Changing a nanobody against a PadR family regulator

A leucine on one of the target's strands lies where the starting nanobody's framework meets two of its binding loops, CDR2 and CDR3. The target is a PadR family transcriptional regulator from Eubacteriales, and the site combines hydrophobic and acidic side chains. All structures and shifts in binding described here are computed predictions, not measurements.

Target sequence: MKLPMRFRILTLIAKKDTLSDVDIFEALKSEYGTEGQYRKSEIIMHLHSLRAAGLLEDCAVSLNEKGDLQESFKLTDFGRSRLNLLPRDWRDKIGVSGGRLTA

Starting nanobody: EVQLVESGGRLVRTGGSLRLSCAASGFTVSTYSMGWFRQAPGKEREVVAAIMASSGRLWHADFVKGRFTISRDNAKNTVYLQMNSLKPEDTAVYYCAANPSTTTIGVNSAAYWGQGTQVTVSS

Modelled complex:
């Protein structure tokens, strides 16, 4: 099932540990590239909303290979707990075992 | 209209100090990523220091670490570069730059540039 873009952003970061807005934009191209919401401004807005909701936090600023300074994002503990709300197929894809005891 | 006006560049002796100012208009400095860049003759422009709008985090290049400090005064809508322990290799034109992105700024990504202010450090 195709996720809302904000949730897909969470799964991308969960799998890669940390990602910048540029990384996320490129990673979403194959799934969302023909949609009107596929714009850098929209992705930045989603990242800020997720941070404001306590699901993401900023990482250190670093230079990338193009010489640009970029901030990266990572999931908070709360953000990781929210992955349990994803559809089962997505939880399986990103390696979330349901976040609960399987016993 | 977005404008950035640098000031404060001048001739100083080795070991001296200097404060550069970048007065911004047309936007609030806390909402854009801001940076100081420099270009020495025959060299490519390089990032010296930055403030990221999203987090407020500061970044300083290793070649100026411990000597230069970027700061921001929101009430004056101004960004500063405090330059201490200046060396002849710090001689360059210093530019202020801004980017509407709250998470990214660099030589190729900055949207707005000032005209630059010359800093010359003599032996």
């Amino acid at each position: 099932m195709k996720l809302p873009m904000r949730f897909r952003i969470l799964t991308l970061i969960a799998k890669k540990d940390t990602l910048s807005d540029v990384d996320i934009f490129e990673a979403l191209k194959s799934e969302y590239g023909t949609e009107g919401q596929y714009r850098k401004s929209e992705i930045i807005m989603h990242l800020h909303s997720l941070r404001a909701a306590g699901l993401l936090e900023d990482c250190a600023v670093s230079l990338n290979e193009k010489g640009d300074l970029q901030e990266s994002f990572k999931l908070t503990d709360f953000g990781r707990s929210r992955l349990n709300l994803l559809p089962r197929d997505w939880r399986d894809k990103i390696g979330v075992s349901g976040g609960r005891l399987t016993a | 209209e977005v404008q950035l006006v640098e000031s404060g560049g001048r001739l100083v002796r080795t070991g001296g100090s200097l404060r550069l100012s970048c007065a911004a208009s047309g936007f609030t400095v806390s909402t854009y990523s801001m940076g100081w860049f420099r270009q020495a003759p025959g060299k490519e422009r390089e990032v010296v220091a930055a403030i990221m709008a999203s987090s407020g985090r500061l970044w300083h290049a290793d070649f100026v670490k411990g000597r230069f400090t970027i700061s921001r005064d929101n009430a004056k809508n101004t960004v500063y570069l405090q330059m201490n322990s200046l060396k002849p290799e710090d001689t360059a034109v210093y530019y202020c730059a801004a980017n509407p992105s709250t998470t990214t700024i660099g030589v190729n990504s900055a949207a707005y540039w000032g005209q630059g202010t010359q800093v010359t450090v003599s032996s």

Numbering is sequential along each chain, with no antibody scheme. Each round changes the parent sequence, meaning the best nanobody so far.

Problem: What does T103->S in CDR3 do?

Solution: It scores level with the parent sequence and is not kept. Serine retains the hydrogen bond to target D21 and the backbone pairing with target E71, but stops packing against target F73. With nearby contacts rearranging, threonine's methyl group seems dispensable.

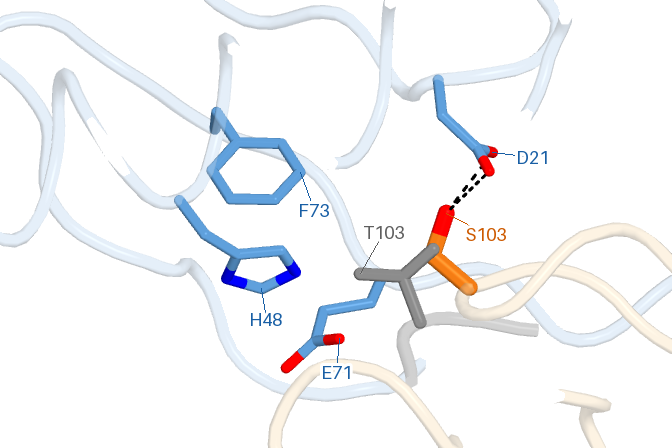
T103->S with target D21, H48, E71 and F73, showing the old side chain in gray, the new in orange and target residues in blue. In every panel, a dashed line is a polar contact in that particular model; the text goes by what most predictions agree on, which may be fewer bonds.

Problem: What if M52->F in CDR2 accompanies T103->S?

Solution: The pair roughly ties with the parent sequence, which stays. Phenylalanine adds target L69 to methionine's contacts with target V61 and E71, while S103 keeps its hydrogen bonds but loses its packing. Gains and losses may cancel.

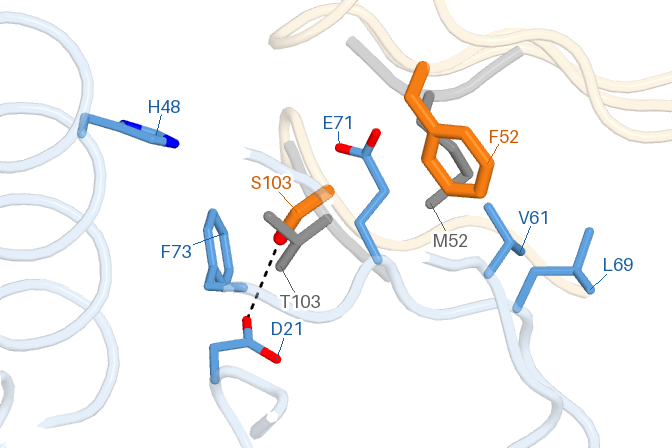
M52->F and T103->S with target D21, V61, L69, E71 and F73.

Problem: How do W59->E in CDR2 and T103->L in CDR3 fare together?

Solution: They underperform in silico and are dropped. In the parent sequence, W59 covers target V61, L63 and L69, and T103 hydrogen-bonds to target D21. The variant cannot be placed reliably, so its contacts are unknown. Either a charge facing the hydrophobic patch or the missing hydroxyl could be responsible.

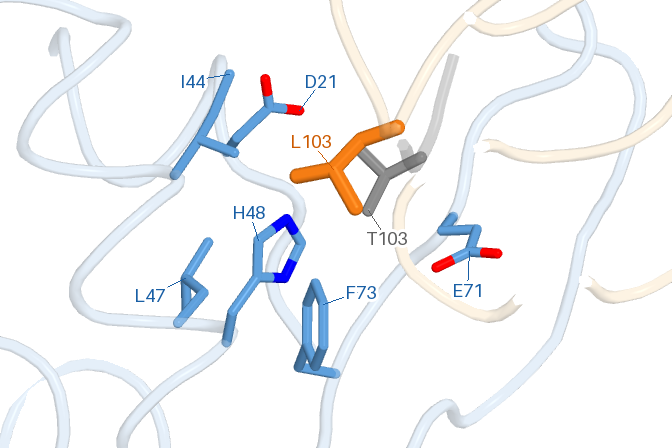
T103->L with target D21, I44, H48, E71 and F73.

Problem: What follows from M52->E in CDR2?

Solution: The design scores below the parent sequence and is discarded. Methionine lies against target V61 and E71, and no trustworthy arrangement emerges for glutamate. An acid is plausibly unwelcome between a hydrophobic side chain and another acid.

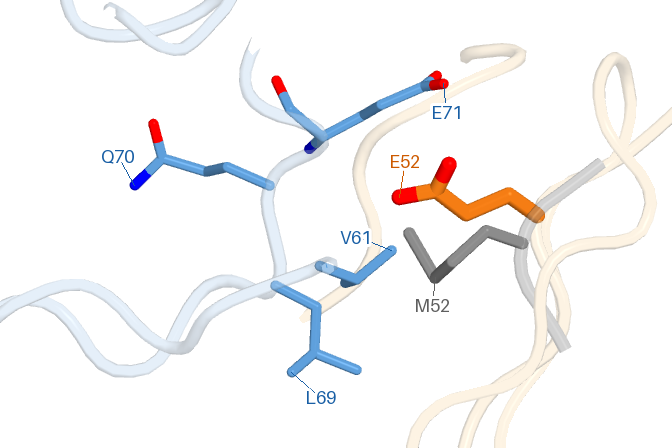
M52->E with target V61, L69, Q70 and E71.

Problem: How does R57->I in CDR2 compare?

Solution: It scores about the same, so arginine stays. Arginine hydrogen-bonds to the backbone of target D58 and C59 and rests on target C59 and V61. Isoleucine offers only packing, against target D58 and V61, which appears to be an adequate substitute.

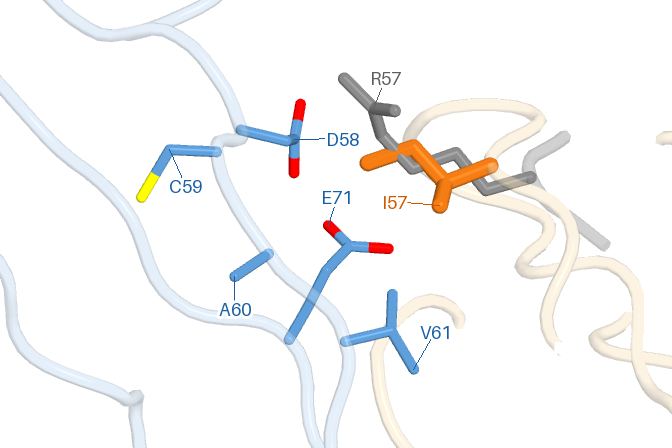
R57->I with target D58, C59, A60 and V61.

Problem: What is the effect of V107->N in CDR3?

Solution: The variant performs on a par with the parent sequence and is set aside. Both residues only graze target D68, which may be why side-chain polarity matters little here.

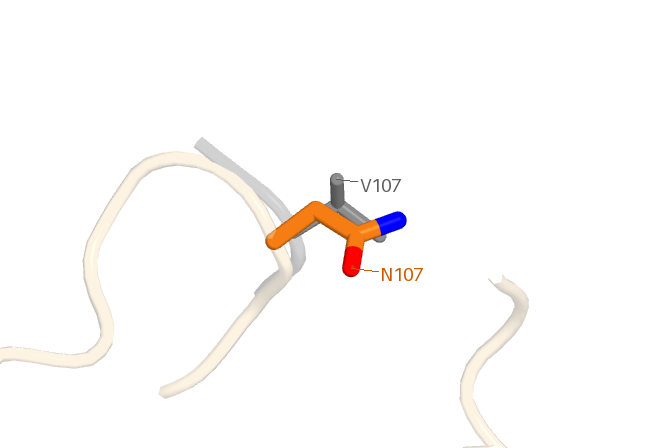
V107->N, with no target residue close enough to draw.

Problem: What happens with S101->P in CDR3?

Solution: It outperforms the parent sequence in silico and is carried forward. Serine skims target D21 and I44, and proline skims target I44 and H48. Elsewhere, binder V47 moves from target L69 to L63, binder M52 reaches target L69, and binder S54 settles against target H48, although binder R57 and T102 give up hydrogen bonding to target C59 and H48, respectively. Proline restricts the backbone, so it may act by shaping the loop and reseating the nanobody.

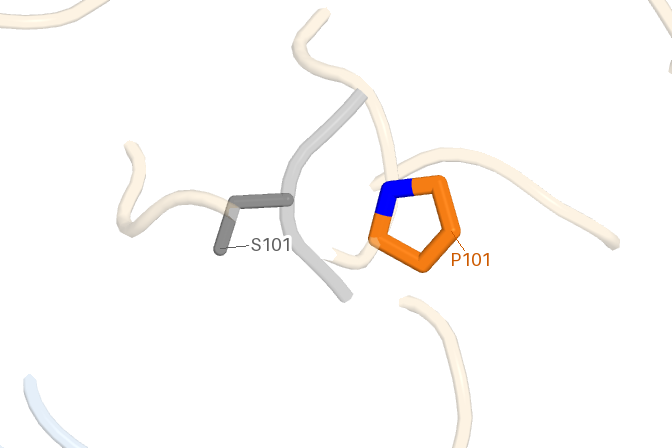
S101->P, with the old binder laid onto the new pose and no target residue near enough to draw.

Problem: Where do T102->Q and N108->D, both in CDR3, leave the design?

Solution: It scores alongside the parent sequence, and neither change is kept. Binder position 102 trades packing on target S41 for target I44 and M45, while position 108 loses its faint touch on target K66 and D68. One helix contact seems to replace another.

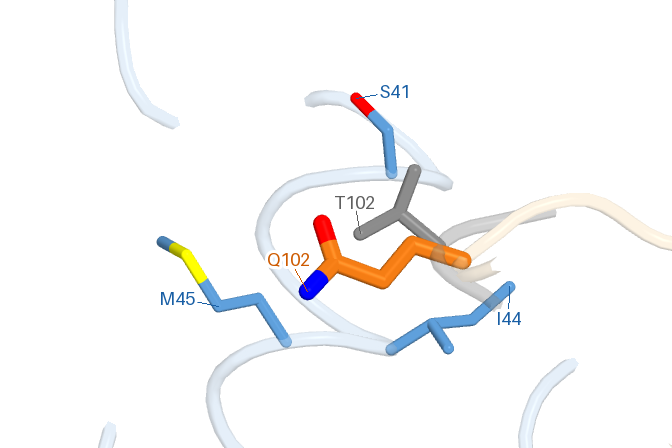
T102->Q with target S41, I44 and M45.

Problem: How does M52->L in CDR2 fare?

Solution: Leucine scores below the parent sequence, so methionine remains. Packing with target V61 and E71 survives, but the contact with target L69 goes, as does the backbone bond between binder V107 and target G67. The shorter, branched side chain may lack methionine's reach.

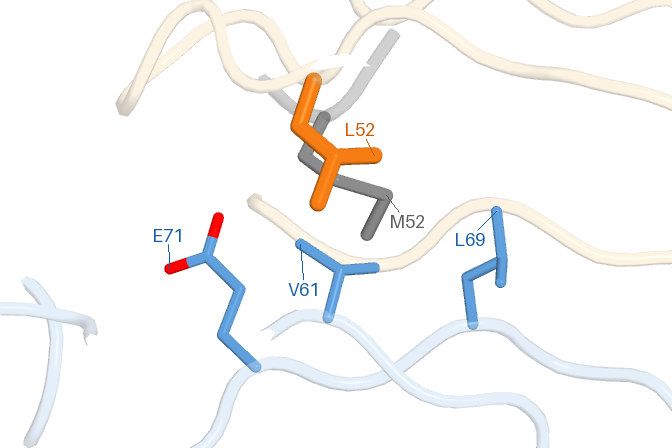
M52->L with target V61, L69 and E71.

Problem: What comes of pairing S54->G with R57->K in CDR2?

Solution: The pair underperforms in silico and is dropped. Glycine gives up serine's hydrogen bond and packing with target H48. Lysine lies against target D58 and V61, but lacks arginine's salt bridge and backbone hydrogen bond to that aspartate. This round cannot separate the two changes.

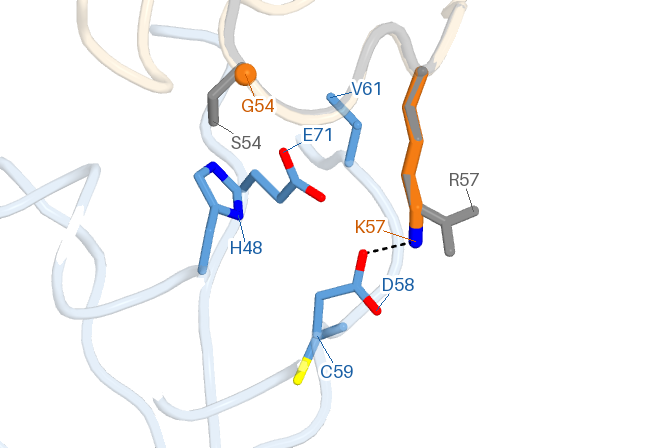
S54->G and R57->K with target H48, D58, C59 and V61, the old binder laid onto the new pose.

Problem: What does P101->G do in CDR3?

Solution: It scores below the parent sequence, and proline stays. Neither residue does more than brush the target. Binder T103 gains bonds to target D21 and E71, but binder V47, M52 and T102 lose their packing on target L63, L69 and S41, respectively. Proline's advantage over both serine and glycine suggests that a stiffer loop suits this site.

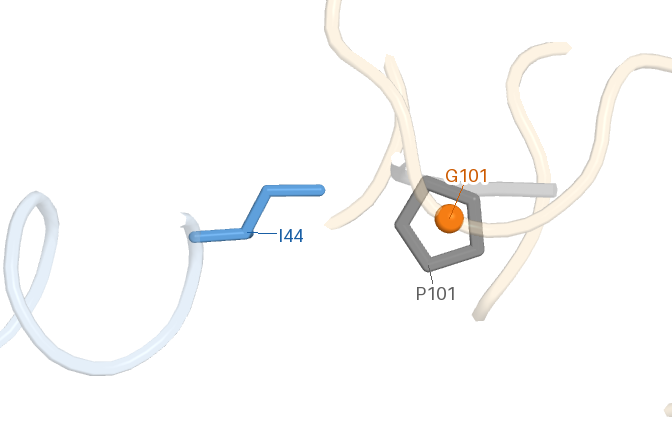
P101->G with target I44, the old binder laid onto the new pose.

Problem: What if M52->L in CDR2 comes with T104->N in CDR3?

Solution: Together they score above the parent sequence, and both are carried forward. Leucine again loses target L69. Where threonine makes only glancing contacts, asparagine hydrogen-bonds to target D21 and the backbone of target L69, and packs against target D68. Since M52->L alone underperforms on the same parent sequence, the gain points to N104, whose longer amide side chain probably bridges helix and strand.

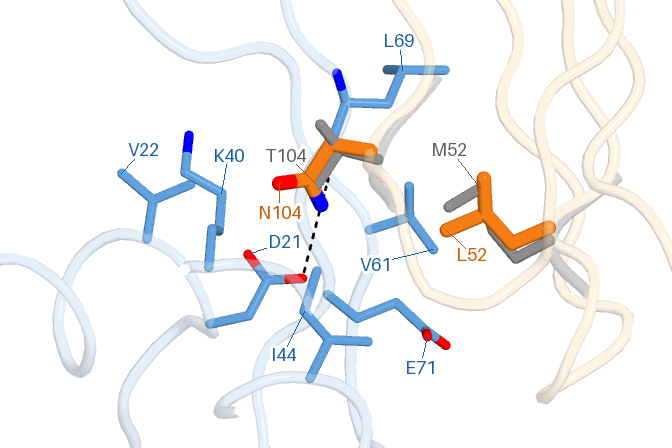
M52->L and T104->N with target D21, I44, V61, L69 and E71.

Problem: How does S33->N in CDR1 compare?

Solution: This design outperforms in silico and becomes the parent sequence. Neither residue holds a lasting contact with the target. Binder T102 gains packing on target I44, and binder S54 loses its hydrogen bond to target H48. These contacts do not clearly explain the gain.

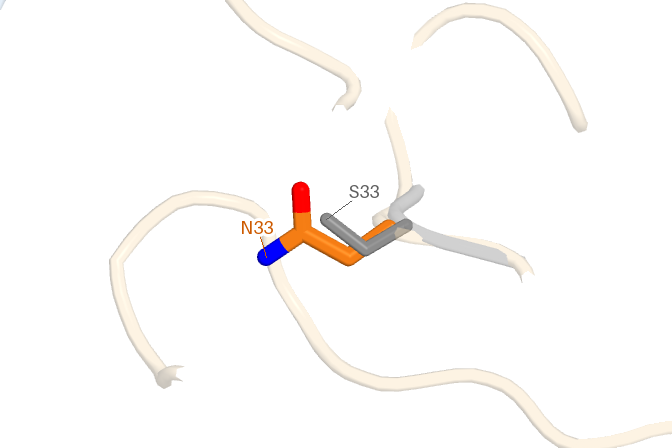
S33->N, with no target residue within drawing range.

Problem: What does S54->G in CDR2 do on its own?

Solution: It scores about even with the parent sequence and is not adopted. Serine's packing on target H48 and hydrogen bond to target R51 vanish at little apparent cost. That casts suspicion on R57->K in the earlier pair, though the parent sequence has since changed.

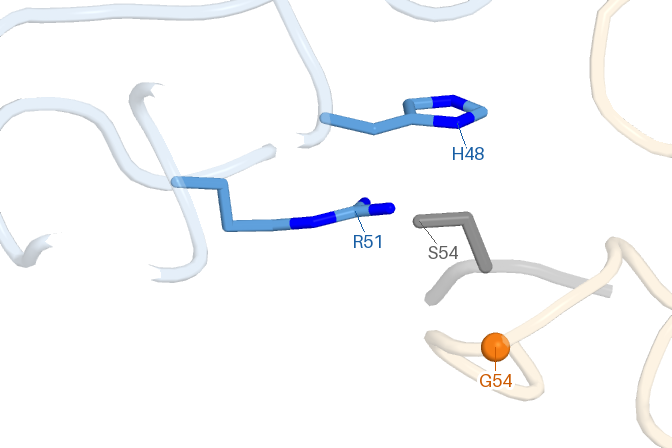
S54->G with target H48 and R51.

Problem: What is the result of S55->M in CDR2?

Solution: Methionine underperforms in silico and is dropped. Serine sits against target D58 and hydrogen-bonds to target E71, whereas methionine leans on target R51. Although binder S54 picks up a bond to target E71, a small hydroxyl at position 55 seems to suit this acidic spot better.

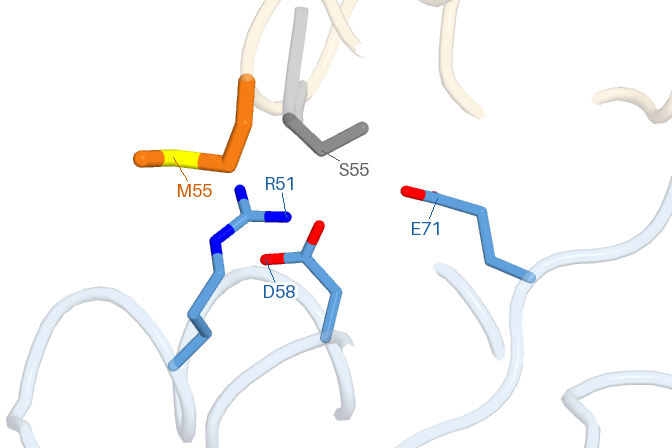
S55->M with target R51, D58 and E71.

Problem: How does the design respond to W59->L in CDR2?

Solution: It scores far below the parent sequence, and tryptophan stays. Leucine still touches target V61, L63 and L69 and adds target S62, while binder N104 loses its packing on target D68. The contacts alone hardly explain so large a drop. A broad aromatic ring probably covers this patch more fully, which also fits the poor showing of the pair containing W59->E.

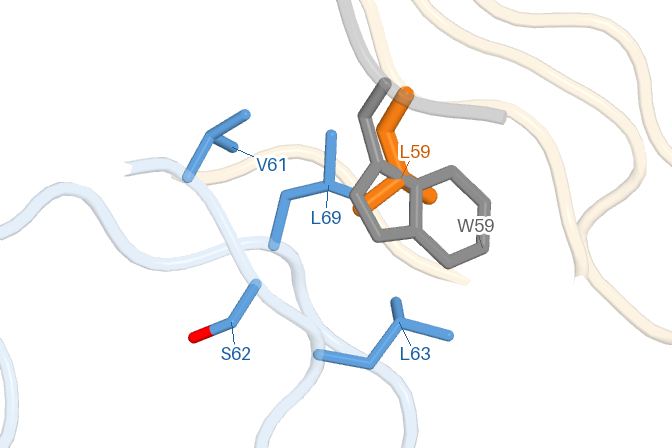
W59->L with target V61, S62, L63 and L69.

The best design carries S33->N, M52->L, S101->P and T104->N. It scores far above the starting nanobody, and its interface is predicted with confidence.

Final nanobody: EVQLVESGGRLVRTGGSLRLSCAASGFTVSTYNMGWFRQAPGKEREVVAAILASSGRLWHADFVKGRFTISRDNAKNTVYLQMNSLKPEDTAVYYCAANPPTTNIGVNSAAYWGQGTQVTVSS

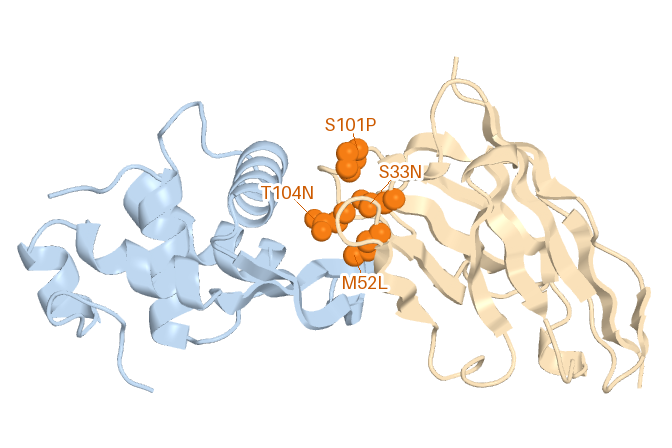
The whole final complex, with the target pale blue, the binder pale orange and side chains that differ from the start as orange spheres.

The predictions favor a binder that covers target V61, L63 and L69 with a large aromatic side chain at position 59, flanked by binder V47 and a hydrophobic residue at 52. Methionine scores above leucine there in the only direct comparison. Around this patch they favor polar partners: an amide at 104 for target D21 and the L69 backbone, and a small hydroxyl at 55 for target E71. Binder I105 and S109 add hydrogen bonds to target L69 and D68, though neither is varied. Arginine at 57 engages target D58, and isoleucine is tolerated there in the starting design.

Away from close contact, the predictions prefer proline at binder position 101 and asparagine at 33. They argue against glutamate at 52, methionine at 55, glycine at 101, possibly lysine at 57, and above all trading the tryptophan at 59 for leucine.